Client: My target is an N-acyl amino acid synthase FeeM domain-containing protein from Chromatiaceae, with this sequence: MVKIKIACCKEDMDHILWLRHKVYVEEEGRYGGSLSSHECIMDRYDHIPKVAHILIQDDNEPVGCIRVNAETGFGLPINDHFDYRPYLDGMISQQFQRPGRSTLMASVSMLAVRQQWRRKRQVSRELYRATAMVLQSWQVSHVIALVSLQTVSLYGRMGFLPIAGRIWLPDVQDHVIPIMAEAQVCYDWAFSKQANLIATPVQRMRSFIPARLEPRLESHSQQEVRARFG

My starting design is an 80-residue minibinder: MDKYFEAQEKFNDVLLKFQTKKQKEKSDLHYKVMKAVYKYSDNSDKLEDEVDKIFSKSSFKDKELIESQKKVLKELGLIK

Where does it sit?

Consultant: Its first two helices lie across a site rich in loops. On the target, this includes the stretch from A7 to L17, the stretch from M42 to P49, and F74 in a separate loop. Every structure and outcome I describe is a computed prediction, plausible but unconfirmed by measurement.

Client: The first design has F5M, N12G and Y38I. In helix 1, F5 covers target A7, C8, C9 and M13, and N12 hydrogen-bonds to the backbone of target H47. In helix 2, Y38 hydrogen-bonds to target D14 and Q222. Do these substitutions leave affinity intact?

Consultant: No, predicted affinity drops sharply, and the binder has no reliable placement. Losing aromatic surface and hydrogen bonds could explain that, as could glycine loosening the helix, but no single substitution can be blamed.

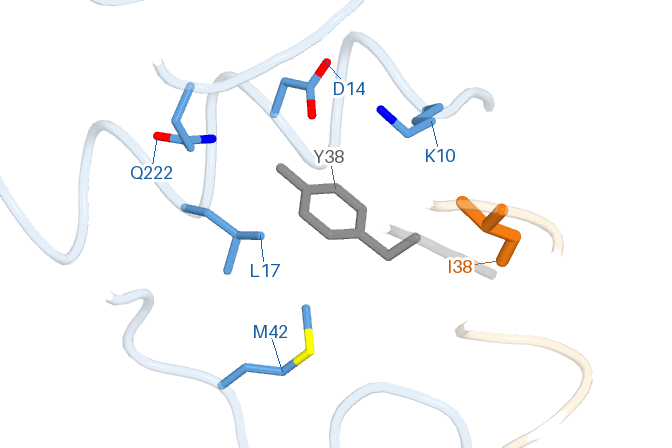
Y38I laid onto the earlier pose, with the old side chain gray, the new one orange, and target K10, D14, L17, M42 and Q222 blue. In every panel, a dashed line is a polar contact in that particular model; some don't hold up in repeat predictions, and the text doesn't count them.

Client: Take L16M with E67K. L16, in helix 1, rests against target P49 and F74, while E67, in helix 4, makes no lasting contact. What is your verdict: a help, a hindrance or neither?

Consultant: A large predicted help. M16 touches the same residues, and K67 still has no steady partner. Binder Y4 gains packing against target H47, while binder Y38 loses its bond to target Q222. Flexible methionine may fit better, or the charge reversal may matter, but the contacts don't settle it. This becomes the parent sequence, on which further substitutions are made and judged.

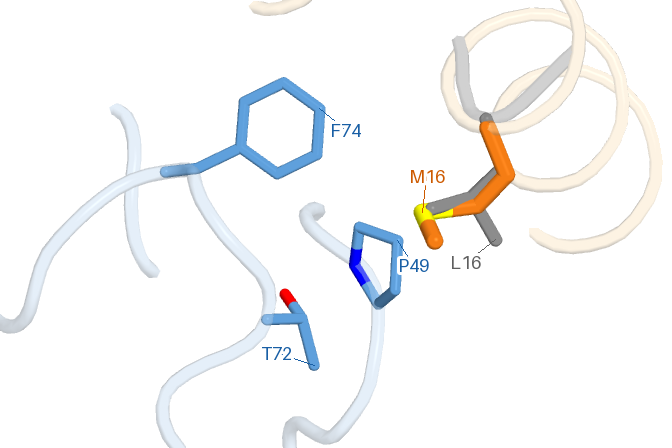
L16M beside target P49, T72 and F74.

Client: What is the expected outcome of D2Y, Q8E and K26L? D2, in the opening loop, touches target C9 and bonds to the backbone of target K10. Q8 lies against target H47, and K26 against target F74.

Consultant: Probably greatly diminished binding, with no convincing bound arrangement. Losing the aspartate's hydrogen bond is one possible cause among these substitutions.

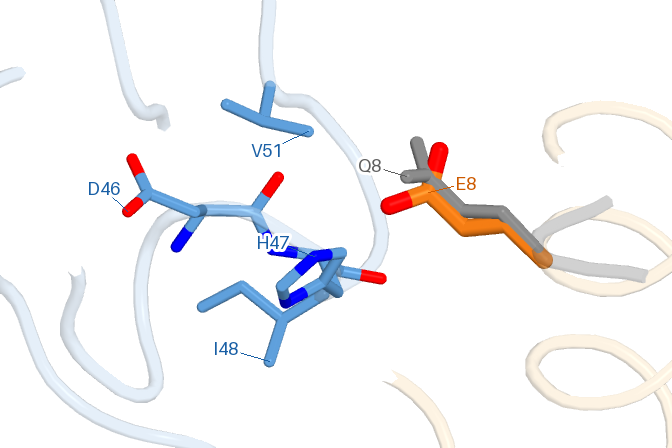
Q8E laid onto the earlier pose, near target D46, H47, I48 and V51.

Client: S27, in helix 2, only grazes target R44, I48 and F74. Does S27A reduce the binder's hold?

Consultant: Yes, the predicted hold is reduced. Alanine still brushes target R44 and F74. Serine's hydroxyl bonds to that arginine in the starting design, so a small polar group may suit this spot better.

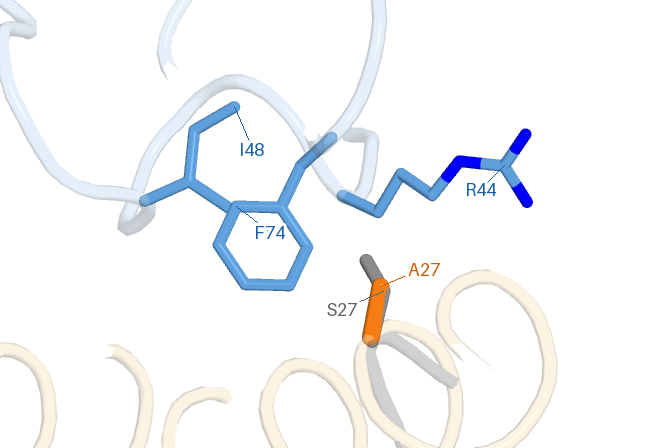
S27A among target R44, I48 and F74.

Client: L15, in helix 1, sits against target P49 and F74, and Q23, in helix 2, meets the same phenylalanine. Do L15R and Q23M leave affinity intact?

Consultant: No, computed affinity falls steeply, and the binder's position becomes uncertain. A charged arginine plausibly suits this nonpolar patch poorly, though its effect can't be separated from that of Q23M.

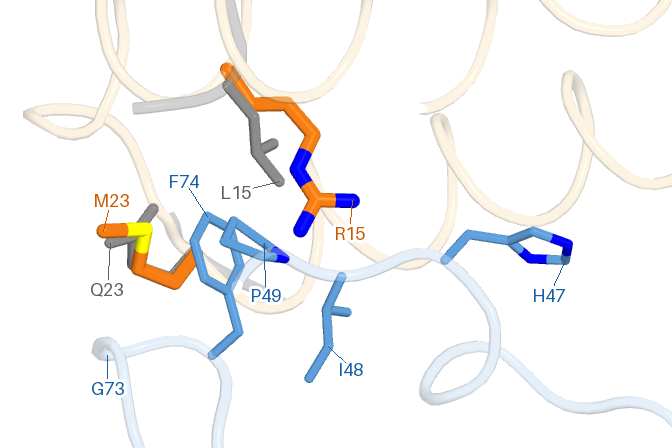
L15R and Q23M with target I48, P49 and F74.

Client: What is your verdict on N12Q, M34Q and Y38W? N12 and M34 both contact target H47, while Y38 lies against target K10, L17 and M42 and bonds to target D14.

Consultant: A major hindrance in the prediction, leaving no trustworthy contacts to inspect. Tryptophan is bulkier and lacks tyrosine's hydroxyl, which may matter, but either glutamine could also contribute.

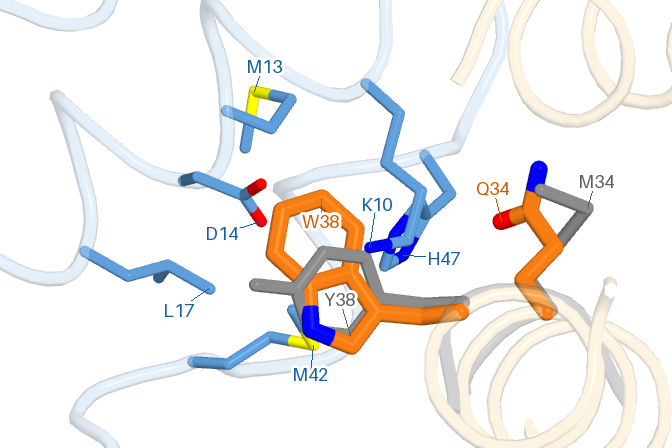
Y38W and M34Q laid onto the earlier pose, near target D14, L17, M42 and H47.

Client: Q8 leans on target H47, and K26 on target F74. What should I expect from Q8V with K26D?

Consultant: Probably diminished binding. V8 hardly reaches the histidine, and D26 has no stable contact, so both may be too short. Binder Y4 and Y31 also lose packing on target H47. Gains elsewhere, including a salt bridge from binder K35 to target E214, apparently don't compensate.

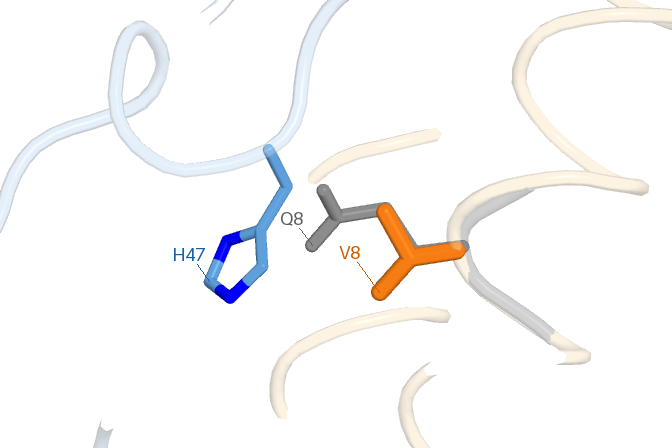
Q8V beside target H47, with the old binder laid onto the new pose.

Client: K24Q, K26P and Y38A all fall in helix 2. K24 has no steady partner, K26 touches target F74, and Y38 meets target K10, D14, L17 and M42. Do they reduce the hold?

Consultant: Yes, the modelled hold is far weaker, and no clear pose emerges. Alanine removes the tyrosine's ring and hydroxyl, and proline within a helix can distort it. Either might be enough.

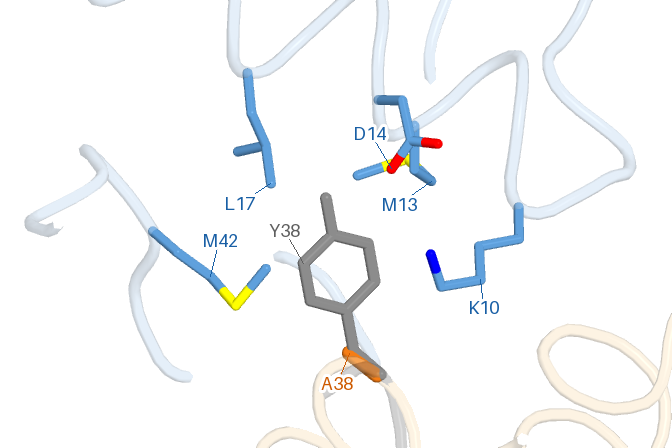
Y38A laid onto the earlier pose, facing target K10, D14, L17 and M42.

Client: Do D2L and F5I leave affinity intact? D2 bonds to the backbone of target K10, and F5 spans target A7, C8, C9 and M13.

Consultant: No, expected affinity drops heavily, and the binder can't be placed with confidence. Leucine's side chain cannot make that bond, and isoleucine offers less surface than phenylalanine. This pair alone doesn't tell us which matters.

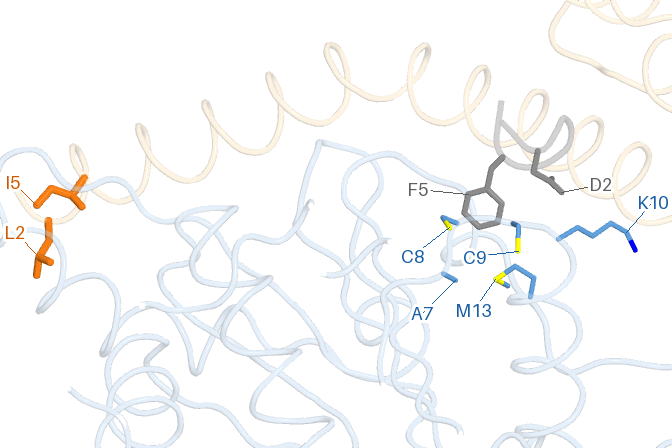
F5I and D2L laid onto the earlier pose, by target A7, C8, C9, K10 and M13.

Client: M16 touches target P49 and F74, whereas binder Y40 and K63 have no regular contact. Is the combination of M16L, Y40N and K63E a help or a hindrance?

Consultant: A large predicted hindrance. L16 keeps target P49 but loses target F74, and N40 and E63 remain without partners. That small change hardly explains the result, so effects on the binder's fold or charge are possible.

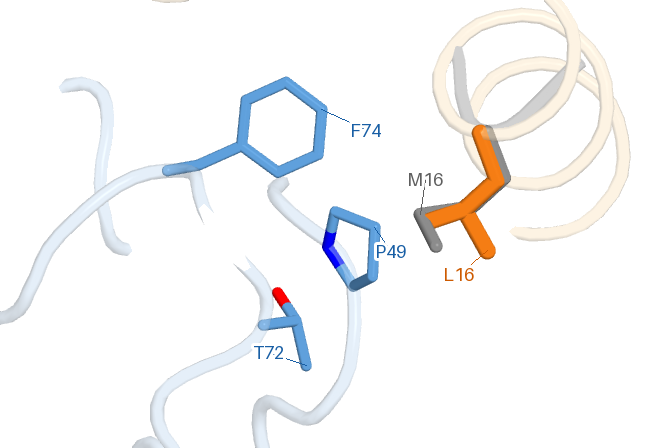
M16L beside target P49, T72 and F74.

Client: What is the expected outcome of N12Q alone? N12 bonds to the backbone of target H47 and nestles against target I48 and P49.

Consultant: Probably much weaker binding. Q12 keeps those contacts and even adds a bond to the backbone of target I48, while binder Y38 loses target M42. The longer side chain may disturb the fit in this parent, but the contacts don't account for so large a drop.

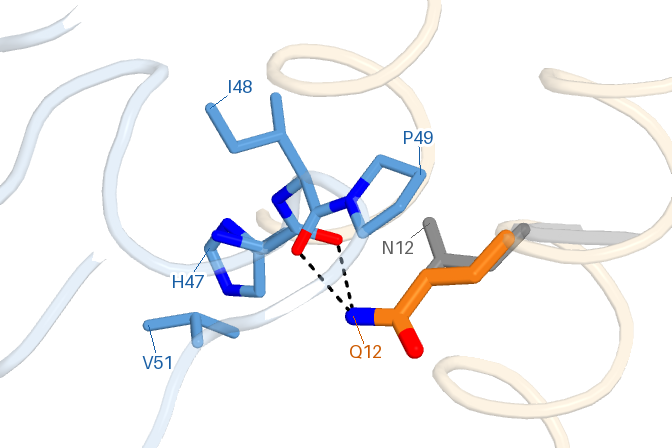
N12Q with target H47, I48, P49 and V51.

Client: Do N12Q, M16L and Q23P together reduce the hold? N12 meets target H47, I48 and P49, M16 meets target P49 and F74, and Q23 also touches target F74.

Consultant: No, the predicted hold becomes firmer, and this is the new parent sequence. Q12 keeps the bond to target H47, L16 touches target P49, and both P23 and binder Q19 lie against target F74. Proline near the start of helix 2 may steady the local shape while offering a nonpolar ring. It isn't tried alone, so the credit belongs to the combination, whose other substitutions both appear in poorer designs.

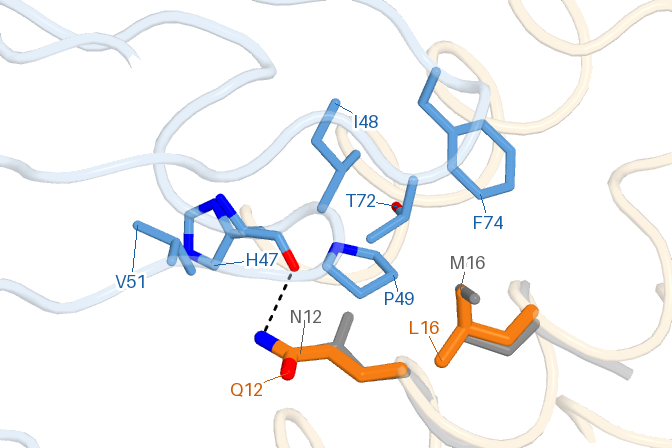
N12Q and M16L near target H47, I48, P49 and F74, with the old binder laid onto the new pose.

Client: H30, in helix 2, bonds to the backbone of target H47 and presses against target H47 and I48. Does H30N leave affinity intact?

Consultant: Predicted affinity actually increases, so H30N joins the parent sequence. N30 only skims target H47, but binder Q12 gains a bond to the backbone of target I48, and binder Y38 regains target M42. A smaller residue may let its neighbours settle more closely.

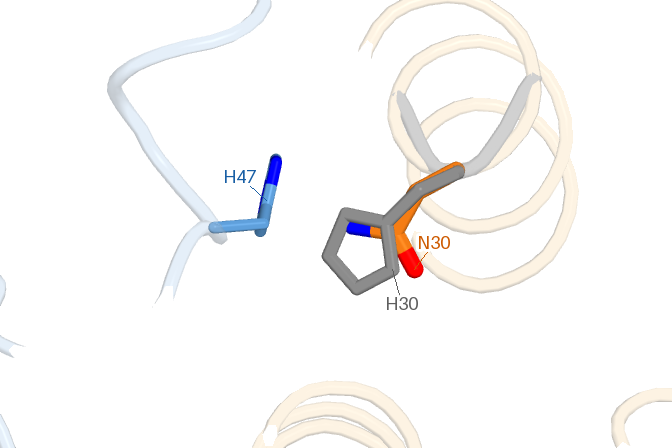
H30N beside target H47, with the old binder laid onto the new pose.

Client: What is your verdict on Y4D with D28N? Y4, in helix 1, lies on target K10 and M13 and bonds to target H47. D28, in helix 2, forms a salt bridge with target R44.

Consultant: A severe hindrance, as modelled. The binder shifts, with D4 pairing with target R157 and N28 bonding to the backbone of target D89. Binder D2, F5 and Q8 all lose packing. The ring, the original salt bridge or both probably help keep the binder in register.

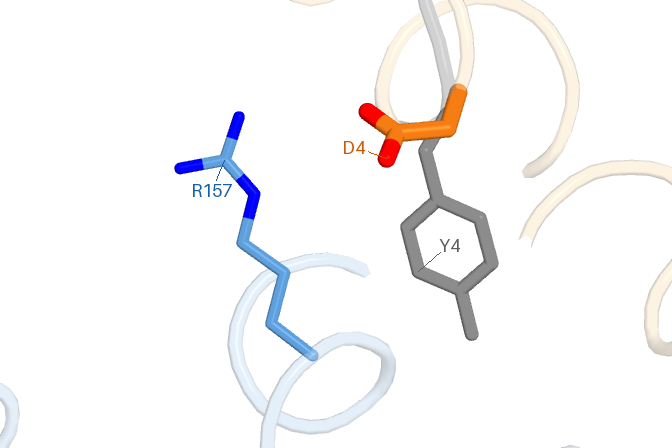
Y4D with target R157, the old binder laid onto the new pose.

Client: F5 still covers target A7, C8, C9 and M13. What is expected from F5I by itself?

Consultant: Probably about unchanged binding, and the parent sequence stays. The pose moves, and I5 touches only target C8 and C9, so a smaller hydrophobic group seems adequate. That casts suspicion on D2L in the earlier pair, although the parent differs.

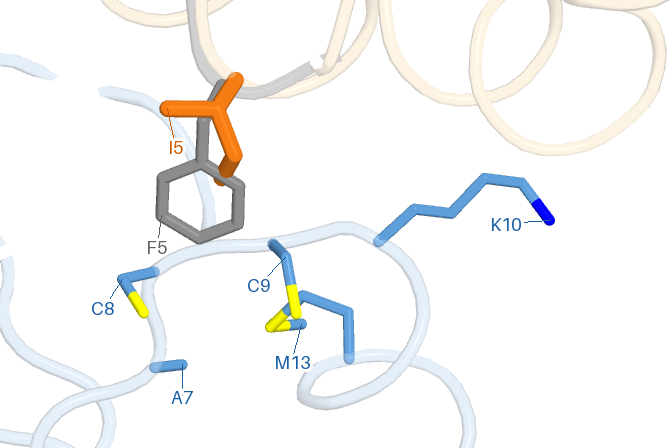
F5I against target A7, C8, C9, K10 and M13.

Client: Y31 lies along target M42, D43 and R44, while E50, in helix 3, has no consistent contact. Do Y31H and E50Q reduce the hold?

Consultant: No, the computed hold is essentially unaffected, and neither is carried forward. H31 keeps those neighbours and bonds to the backbone of target D43, while binder Y38 loses target M42. Another flat ring apparently serves here.

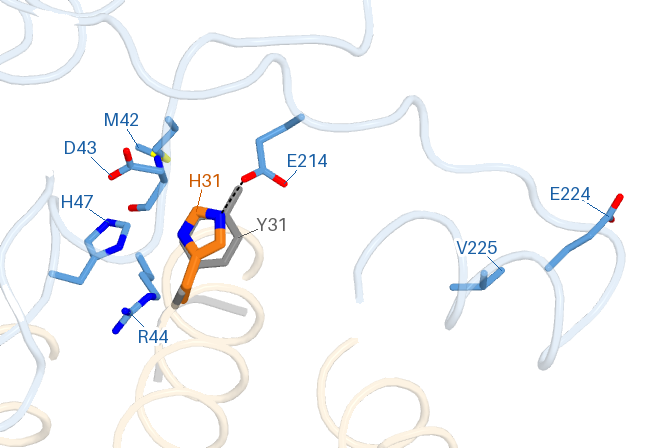
Y31H alongside target M42, D43, R44 and H47.

Client: Do Y4R and K35N leave affinity intact? Y4 contacts target K10, M13 and H47, and K35 just brushes target C40 and M42.

Consultant: No, predicted affinity drops sharply. R4 keeps only target K10, and N35 grazes target M42 and H47. The binder shifts and, despite some new contacts, its Y38 loses the bond to target D14. Both designs that replace Y4 fare badly, suggesting that it anchors the pose, though neither isolates it.

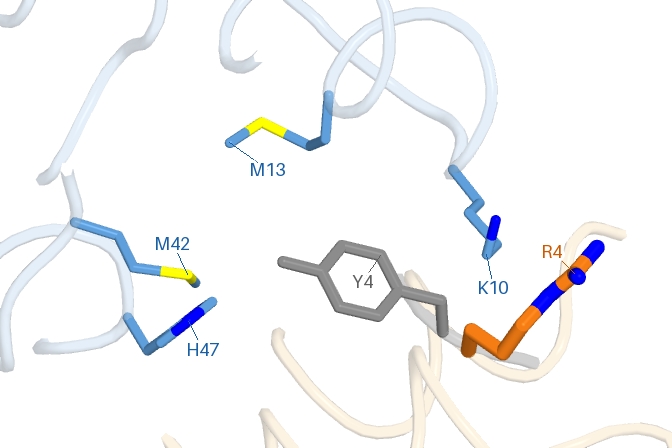
Y4R near target K10, M13, M42 and H47.

Client: Which design is best overall?

Consultant: The one carrying N12Q, Q23P, H30N and E67K, with position 16 back to leucine. It is predicted to bind far better than the start: MDKYFEAQEKFQDVLLKFQTKKPKEKSDLNYKVMKAVYKYSDNSDKLEDEVDKIFSKSSFKDKELIKSQKKVLKELGLIK

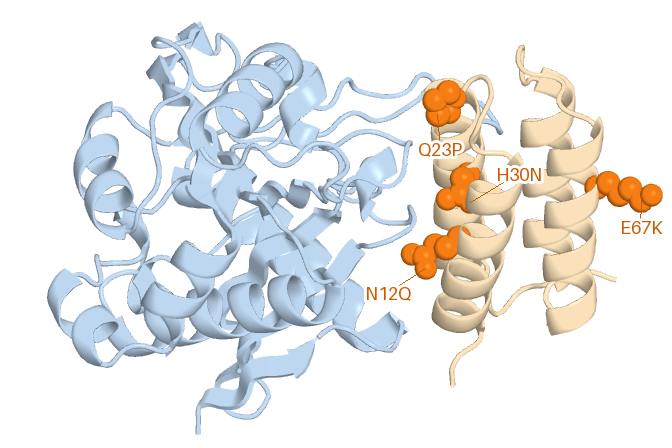
The whole final complex, with the target pale blue, the binder pale orange, and side chains that differ from the start as orange spheres.

Client: So what does this target want from a binder?

Consultant: The predictions favor tyrosines at binder positions 4 and 38, combining ring packing with hydrogen bonds to target H47 and D14, and aspartate at 2 for the backbone of target K10. They favor nonpolar L15, L16 and P23 over the target's P49 and F74 patch, and polar S27 and acidic D28 beside target R44. Around target H47 and I48, they favor glutamine at 8 and a compact asparagine at 30, with glutamine at 12 favored only alongside L16 and P23. Position 5 tolerates isoleucine, and 31 histidine.

They disfavor designs that put charge at 4 or 15, shorten 8 and 26, place proline at 26, or replace Y38. Most of those warnings come from grouped substitutions, so they apply more firmly to the combinations than to any one position.